# Shaping a Minibinder Against DksA

The target is the RNA polymerase-binding transcription factor DksA: MTEQELLAQPDAAYMDEAQQDFFRDLLLRQRQELQARIEGEFGELRDLERPSDEADLASREEQRQWQLRLLEREKKLLDKIDEALERLARGDYGWCQETGEPIGLRRLLLRPTATLCIEAKERQEKRERHVRHN

The starting design is a minibinder of 92 residues: MDILEALEEMAGEFSSDTRIVEYLQEAKSYVSKYLASRNENGDGEGSDNDERNLFFAMILLIKVYDRLEKNGADEKEVKELRELIDELLAMF

Here is the predicted structure of the unmutated complex.
Amino acid sequence: MTEQELLAQPDAAYMDEAQQDFFRDLLLRQRQELQARIEGEFGELRDLERPSDEADLASREEQRQWQLRLLEREKKLLDKIDEALERLARGDYGWCQETGEPIGLRRLLLRPTATLCIEAKERQEKRERHVRHN
Amino acid sequence: MDILEALEEMAGEFSSDTRIVEYLQEAKSYVSKYLASRNENGDGEGSDNDERNLFFAMILLIKVYDRLEKNGADEKEVKELRELIDELLAMF
């Protein structure tokens, strides 16, 4: 099923079995691509580091800091994908966790891991900025 | 400065190392996908593809940095790349 075919379906079909299968396949492909990229690229990074000399210790520390920050982002991306797949398995995928309303197909096509509708997401972002007022 | 232009100029600057050129071209492709996705959304919120594209671009740029350092590049040769890496990381 294509993206255009998905969007042409009636509102009553929201998160039926076909739509859930569409997003499951999408999330599995994204997960597989991300895992393969991480394994390949970080493996090559480690191999390239081994020929490096002690003279590059400051450069090594800078690269290590970037790798650690990137690893944190990787874990967040993988966690989001896995959590979305779990929501699909439970039958909760596609519904706003805060309001119970549909997240919407267009929003989920852009952010398959979204858990909030756009209105609830905006309220969350306002709260996060407000916390920085301390 | 246009980040795509910066990546293209770096590919020319380091053209003697084909691995660096390949990494930069692939990183440029991921950044292009990121920028195209942002323009299509129009609501200011990125897509999950945006984070993946930036992540892959970051991996490639760090590999370029590592290779330049091992090739004996000095601070001036890597300064712009370091700044690009830090800029991309801030976009997450």
């Amino acid at each position: 099923m294509t993206e255009q075919e998905l969007l042409a379906q009636p509102d009553a079909a929201y998160m039926d079995e076909a739509q859930q299968d569409f997003f499951r396949d999408l999330l599995l492909r994204q997960r597989q691509e991300l895992q393969a990229r991480i394994e390949g690229e970080f493996g090559e990074l480690r191999d390239l580091e081994r020929p490096s000399d002690e003279a590059d210790l400051a450069s090594r520390e800078e690269q290590r800091q970037w790798q650690l920050r990137l690893l944190e982002r990787e874990k967040k991306l993988l966690d989001k994908i896995d959590e979305a797949l779990e929501r699909l398995a439970r039958g909760d995928y596609g519904w706003c966790q805060e309001t119970g309303e549909p997240i919407g197909l267009r929003r989920l096509l852009l952010r398959p891991t979204a858990t909030l509708c756009i209105e609830a997401k905006e309220r969350q972002e306002k709260r996060e900025r407000h916390v920085r007022h301390n | 400065m246009d980040i795509l232009e910066a990546l293209e100029e770096m590919a020319g600057e380091f053209s003697s190392d084909t691995r660096i050129v390949e990494y930069l071209q692939e990183a440029k492709s991921y950044v292009s996908k990121y920028l195209a996705s942002r323009n299509e959304n129009g609501d200011g919120e990125g897509s999950d593809n945006d984070e993946r594209n930036l992540f892959f671009a970051m991996i490639l740029l760090i590999k370029v940095y590592d290779r330049l350092e091992k090739n004996g590049a000095d601070e001036k040769e890597v300064k712009e790349l370091r700044e690009l890496i830090d800029e991309l990381l801030a976009m997450f």

The site on DksA is mostly helical. The target's L34, W66, L70 and L77 offer nonpolar surface, bordered by charged residues such as E33, R37, E41, E44 and E62, and a loop carrying R111, P112 and T113 lies at one end. The starting binder meets this site mainly with helices 3 and 4.

Every structure and every effect on binding described here is predicted by computation, not measured. Each variant is made from the running best and compared with it.

## Helix 4 and the start of helix 3

What happens when binder helix 4 takes the substitution L89M? The variant ranks better and becomes the running best. The leucine rests against the target's R69. Methionine keeps that contact, adds a backbone hydrogen bond to R69 and reaches the target's W66 and L70, while binder I62 also meets L70. A longer, unbranched side chain probably follows this surface more closely.

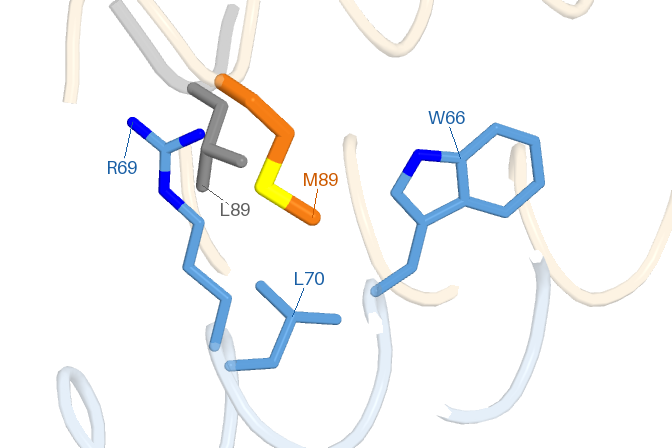
The binder substitution L89M is shown with the old side chain in gray, the new one in orange, and target residues W66, R69 and L70 in blue. Each close-up shows one of several predicted models, with close polar atoms joined by dashes; the text counts only contacts that most of the models share.

What does D48N do at the start of helix 3? The ranking hardly moves, so the aspartate stays. D48 lies along the target's R111, P112 and T113 and hydrogen-bonds to L110 and T113, whereas asparagine here only leans on T113. Binder N49 gains hydrogen bonds to the target's Q30 and L110, but binder E45 loses its salt bridges to R107 and R111. The gains and losses may cancel.

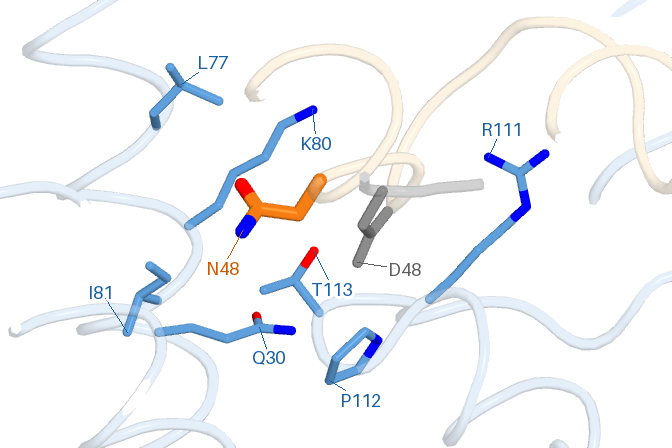
D48N is shown among target residues including Q30, R111, P112 and T113.

## The flanking helices, 2 and 4

How does the binder fare with E26L on helix 2? It ranks far worse. The glutamate forms a salt bridge with the target's R37, though it also sits near the like-charged E41. With leucine, the binder cannot be placed reliably, so there are no new contacts to read. A greasy side chain may be a poor match for these charged surroundings, whether or not the bridge itself matters.

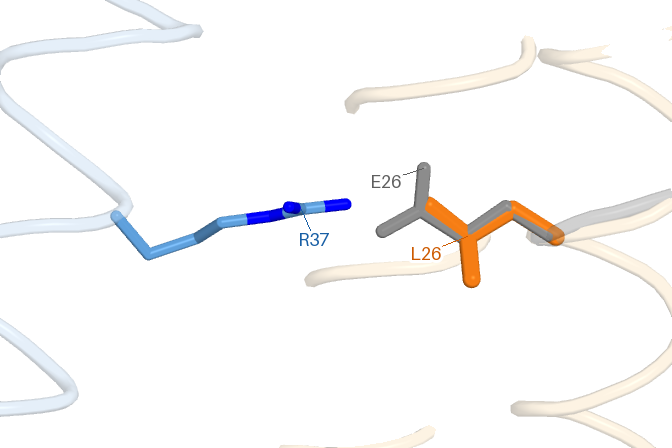
E26L appears beside the target's R37, with the variant laid onto the earlier design's pose.

And if helix 4 receives I85S? This is predicted to destabilize the complex. Isoleucine sits against the target's W66, and the serine variant has no dependable docked arrangement. A small polar side chain presumably covers too little of the tryptophan ring.

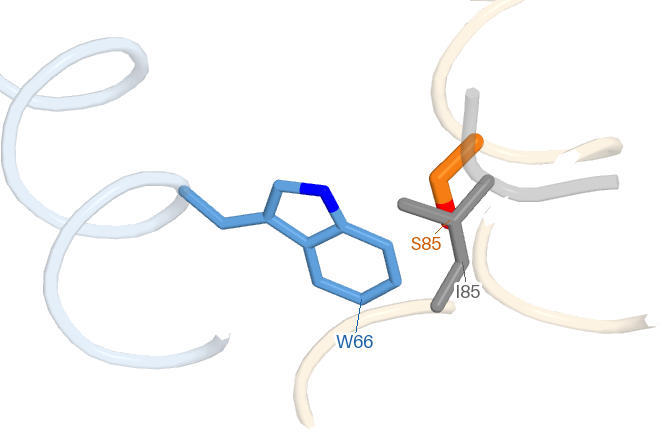
I85S is shown next to the target's W66.

What follows from Y30W, an exchange of aromatic rings on helix 2? The variant ranks about the same and is set aside. Tyrosine lies against the target's R37, while tryptophan only grazes R37 and E33, and binder F56 picks up contact with E33. The larger ring seems to find little extra surface to use.

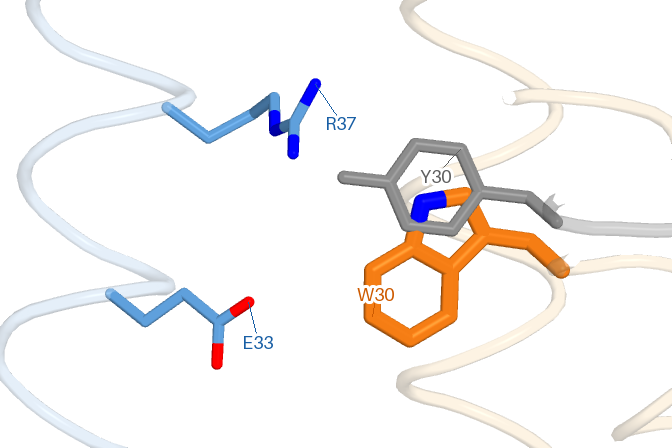
Y30W is shown with the target's E33 and R37.

## The charged borders of helices 3 and 4

What comes of K63Y+E69D+R82Y, spread over helices 3 and 4? The set is predicted to destabilize the complex greatly. In the running best, K63 forms salt bridges with the target's E41 and E44, E69 hydrogen-bonds to its S59, and R82 pairs with its E62 while lying against W66. The variant yields no trustworthy pose. Removing positive charges that face acidic residues is a plausible cause, but no single substitution can be blamed.

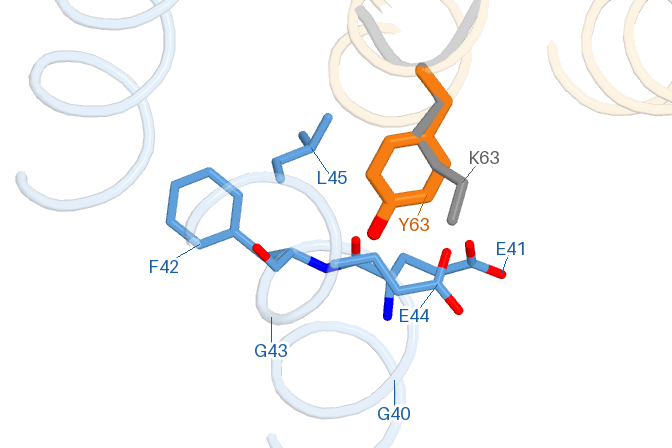
K63Y is shown near target residues including E41, E44 and L45, with the variant superimposed on the earlier design's pose.

Where does E51Y, early in helix 3, leave the design? It ranks far worse. The glutamate touches the target's L77 and forms a salt bridge with K80, and with tyrosine the binder's placement becomes uncertain. The charge is gone, but the trouble could well be the bulky, rigid ring that replaces it.

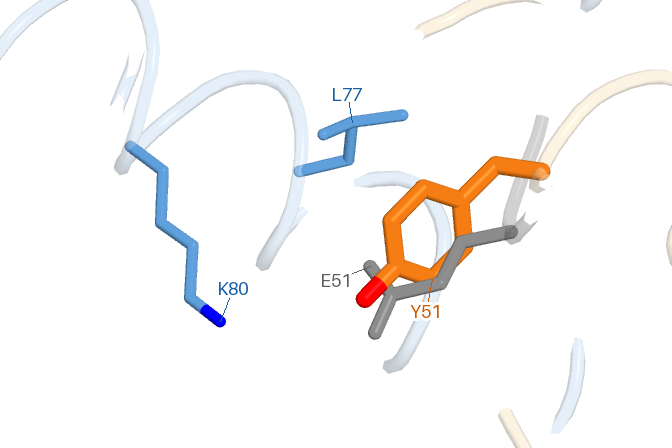
E51Y is shown alongside the target's L77 and K80.

What is the effect of D86W on helix 4? A large destabilization is predicted. Aspartate hydrogen-bonds to the target's W66, despite the like charge of E62 nearby. Tryptophan would remove that repulsion, but it is much larger and its side chain cannot accept a hydrogen bond as a carboxylate does. Either difference could matter, and no reliable pose emerges to tell them apart.

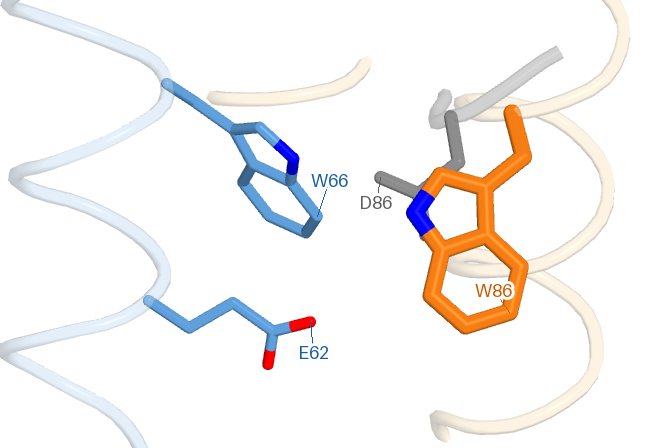
D86W appears with the target's E62 and W66, the variant being laid onto the earlier design's pose.

## The main helical face

Suppose helix 3 carries R52L+F55A+Y65R: what then? The variant ranks worse. Beforehand, R52 only brushes the target's Q30 and E33, F55 spreads over its L34, I38, L70, E74 and L77, and Y65 hydrogen-bonds to its E62 while touching Q63 and W66. The new contacts cannot be assigned with confidence. Losing the broadly engaged phenylalanine ring is a reasonable suspect, although the other substitutions may contribute.

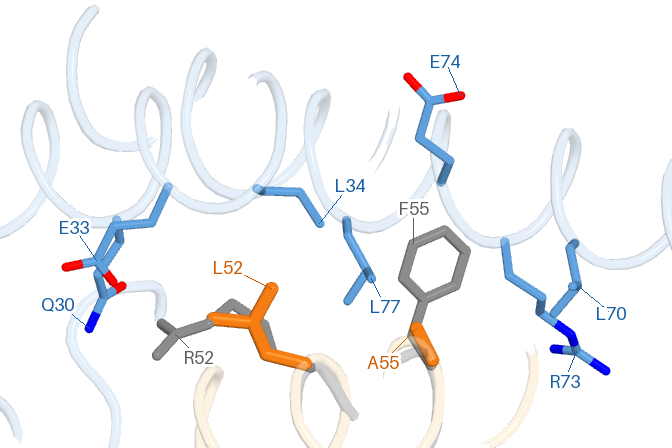
F55A and R52L are shown on the earlier design's pose, with target residues including Q30, L34, L70 and L77.

How does L60A+R82L+I85L, on helices 3 and 4, compare? It ranks far below the running best. L60 makes only glancing contact with the target's R37 and E41, whereas R82 and I85 both lie against W66 and R82 bridges to E62. No convincing pose is found for the variant. Disturbed packing around W66 and the lost charge pair may both count, and alanine at 60 could also weaken the binder's own fold.

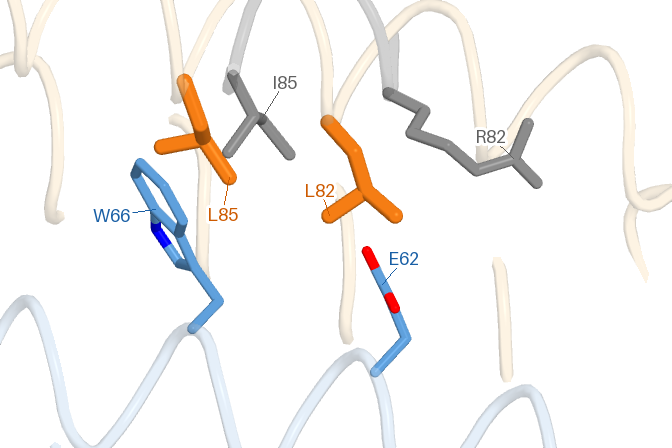
R82L and I85L are shown around the target's E62 and W66.

What about E26D+D43E+R52M, which alters helix 2, the following loop and helix 3? This combination is predicted to stabilize the complex, and all of it is carried forward. Methionine at 52 settles against the target's L34, where arginine merely skimmed Q30 and E33. Binder I59 gains contact with the target's F42 and K63 hydrogen-bonds to the backbone of E41, though binder F92 leaves L70.

Positions 26 and 43 give up their salt bridges to the target's R37 and R111 and keep no steady contact, so those bridges appear dispensable here. The nonpolar contact at 52 is an appealing explanation for the gain, but R52M is not tested alone.

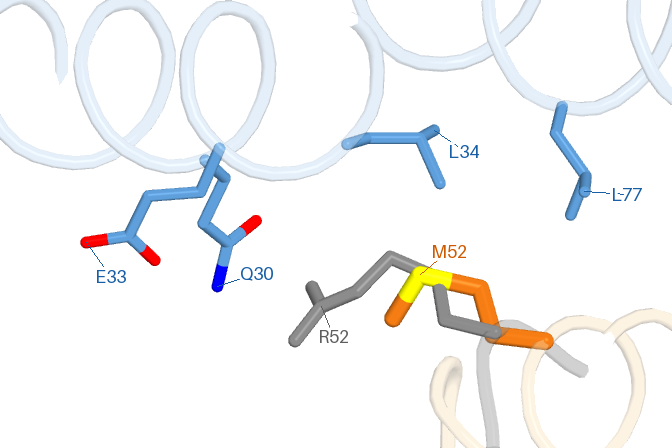
R52M is shown with the target's Q30, E33, L34 and L77.

What does M52F+D66A bring to helix 3? Predicted stability is about unchanged, and the running best stands. Phenylalanine keeps the contact with the target's L34 and adds L77, while alanine at 66 only just reaches the target's L48, which the aspartate lay against. Binder K63 gains the target's L45, but E45 loses its packing with R111, as does I59 with F42. Contact seems to be redistributed with no net benefit.

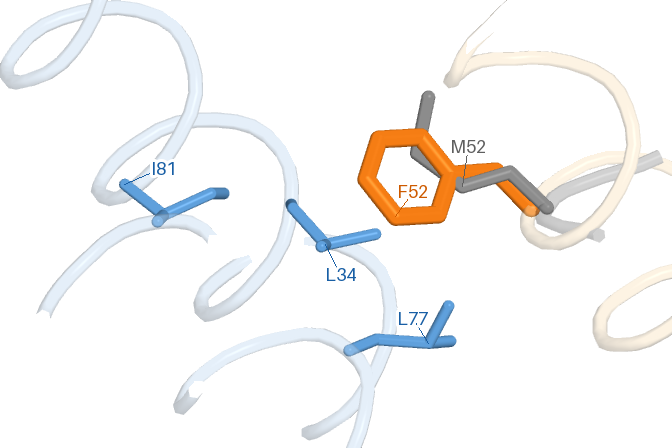
M52F is shown beside the target's L34, L77 and I81.

## Polar and aromatic contacts across the site

How does D48N fare in the present running best? It ranks about level and is not kept. Aspartate lies along the target's R111 to T113 and hydrogen-bonds to T113 and its backbone. Asparagine bonds to Q30 and T113 and makes a backbone-to-backbone bond with L110, but no longer rests on R111. Binder M52 also reaches the target's E33. One polar network apparently replaces another of similar worth.

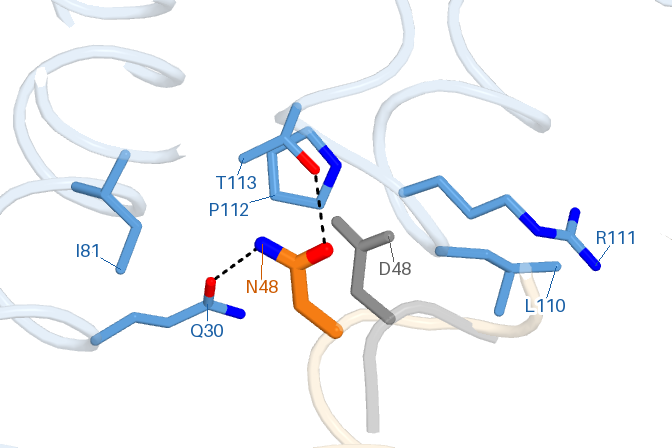
D48N is shown with target residues including Q30, L110, P112 and T113.

What results when helix 3 takes a pair of glutamines, E51Q+I59Q? The variant ranks better and takes over as the running best. Position 51 loses its salt bridge to the target's K80 and lightly touches L77. At 59, isoleucine lay against the target's E41 and F42, and glutamine stays on E41 while hydrogen-bonding to R37. Binder D48 and M52 gain contacts as F55, F56 and I62 lose some.

An amide may suit the charged surroundings of 59 better than a hydrocarbon does, though the credit belongs to the pair. The result also suggests that E51Y suffered more from its ring than from the missing charge.

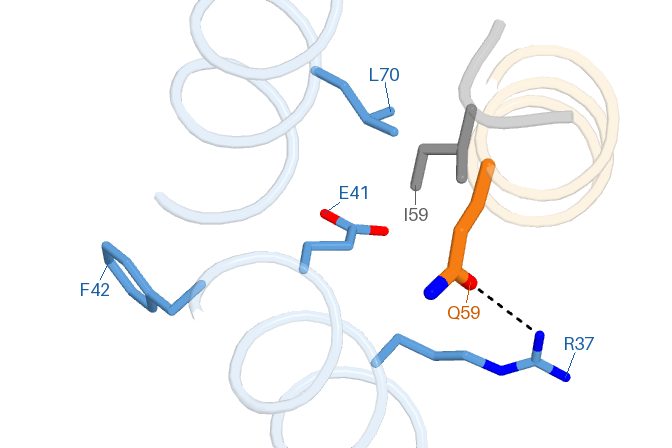
I59Q is shown among the target's R37, E41, F42 and L70.

Where does F55Y+D66W+E69D, all on helix 3, land? It is predicted to destabilize the complex severely. Tyrosine keeps much of the phenylalanine's packing and adds a hydrogen bond to the target's E74. Tryptophan meets the target's L45, Q63 and Q67, where aspartate hardly reached Q63, and position 69 moves its hydrogen bond from S59 to Q63.

Elsewhere, binder D48, M52 and F92 lose contacts, and binder E45 comes near the like-charged E125 of the target. These changes do not readily explain so large a drop, a reminder that new hydrogen bonds need not make a better design.

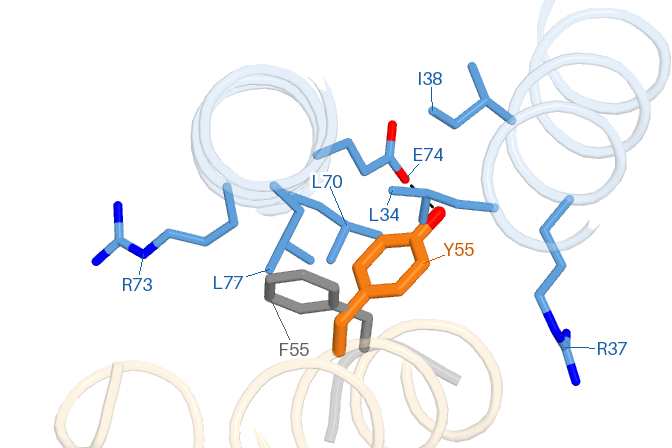
F55Y is shown with target residues including L34, L70, E74 and L77.

What does I85Y do on helix 4? It leaves the ranking about where it was, so isoleucine remains. Tyrosine preserves the contact with the target's W66 and adds a hydrogen bond to its backbone, while helix 3 gains some contacts and loses others. Taken with I85S, this suggests that position 85 needs enough bulk to cover W66, with some freedom of shape.

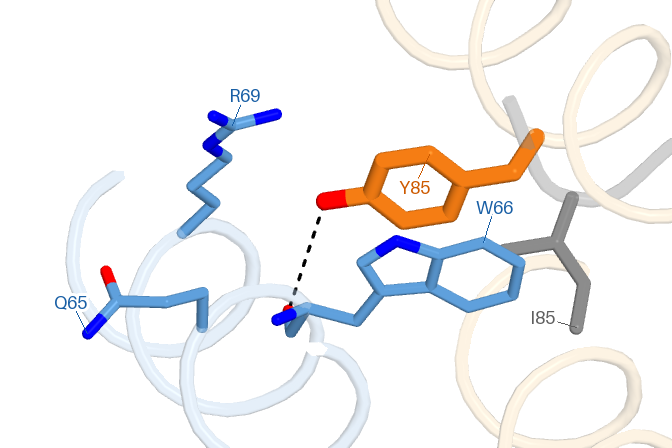
I85Y is shown next to the target's Q65, W66 and R69.

## The target's loop and the neighbouring helical surface

And what does D48N do with Q51 and Q59 in place? It ranks far better and joins the running best. Aspartate already hydrogen-bonds to the target's L110 and T113. Asparagine keeps bonds to both, stays against P112 and adds a bond to Q30, while giving up the bond to the T113 backbone and some packing, including that with L77 and R111. Farther along the helix, binder K63 gains a salt bridge with the target's E44.

An amide can both donate and accept hydrogen bonds, which may suit this spot. Yet the previous D48N variant made nearly the same local contacts without benefit, so those contacts alone do not explain the gain. The two backgrounds differ only by E51Q+I59Q, which implies that the value of N48 depends on one or both glutamines.

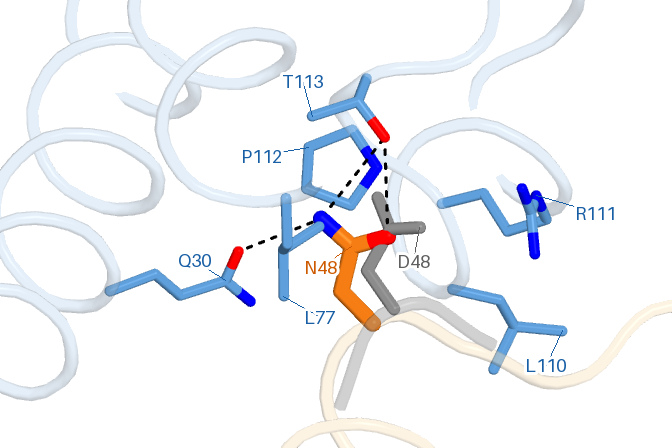
D48N is shown with the target's Q30, L77 and L110 through T113.

How does the complex respond to F55S+R82A, on helices 3 and 4? It is predicted to be destabilized, and the pair is dropped. Phenylalanine spans the target's L70, R73, E74 and L77, whereas serine reaches only E74, with a hydrogen bond. Alanine at 82 still touches the target's W66 but loses the salt bridge to E62. New contacts from binder Q59, I62 and D66 evidently fall short of compensating, and either substitution could carry the cost.

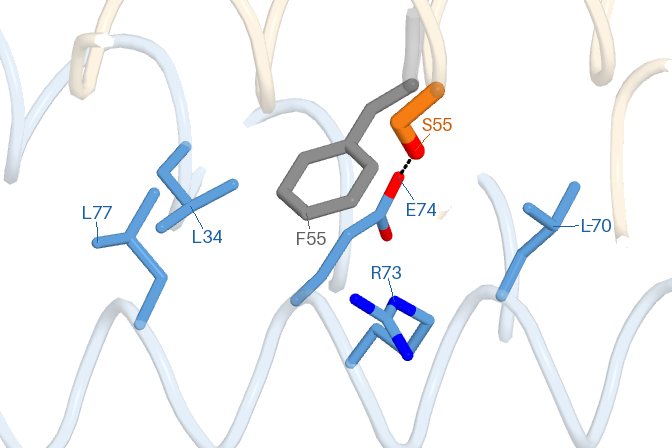
F55S is shown with the target's L34, L70, R73, E74 and L77.

## The whole interface

The best design overall carries E26D+D43E+D48N+E51Q+R52M+I59Q+L89M. It ranks far better than the start, and its interface is predicted with confidence.

Its sequence is: MDILEALEEMAGEFSSDTRIVEYLQDAKSYVSKYLASRNENGEGEGSNNDQMNLFFAMQLLIKVYDRLEKNGADEKEVKELRELIDELMAMF

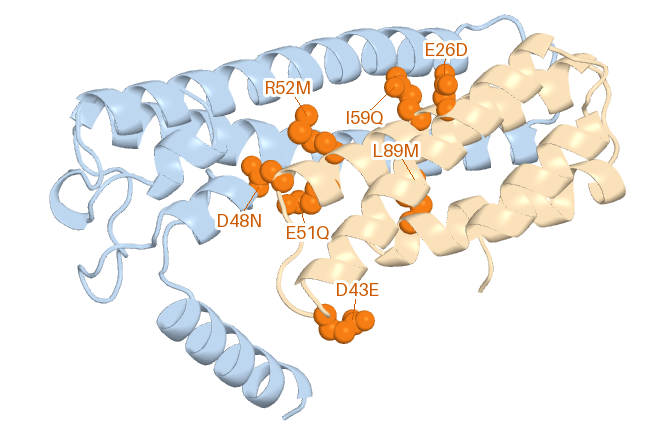
The whole final complex is shown with the target in pale blue, the binder in pale orange, and the side chains that differ from the start as orange spheres.

What, then, does DksA want from a binder? The predictions favor a nonpolar strip along helices 3 and 4. Binder M52, F55, M58 and F92 cover the region around the target's L70 and L77, and binder I62, Y65, I85 and M89 surround its W66. Single substitutions support a flexible methionine at 89 and a sizeable side chain at 85. The case for phenylalanine at 55 rests on combined variants, each of which ranks worse without it.

Around that strip, the predictions favor matched polar partners. These include an amide at binder position 59 for the target's R37 and E41, positive charges at 63 and 82 for its E44 and E62, and a small hydrogen-bond acceptor at 86 for its W66, although 59, 63 and 82 are never varied alone. Asparagine at 48 links the target's Q30 to L110 and T113, and is favored once Q51 and Q59 are present.

The predictions argue against leucine at 26, bulky rings at 51 and 86, serine at 85, and combinations that replace F55 or R82. They also give little reward for simply enlarging the side chains at 30 or 85.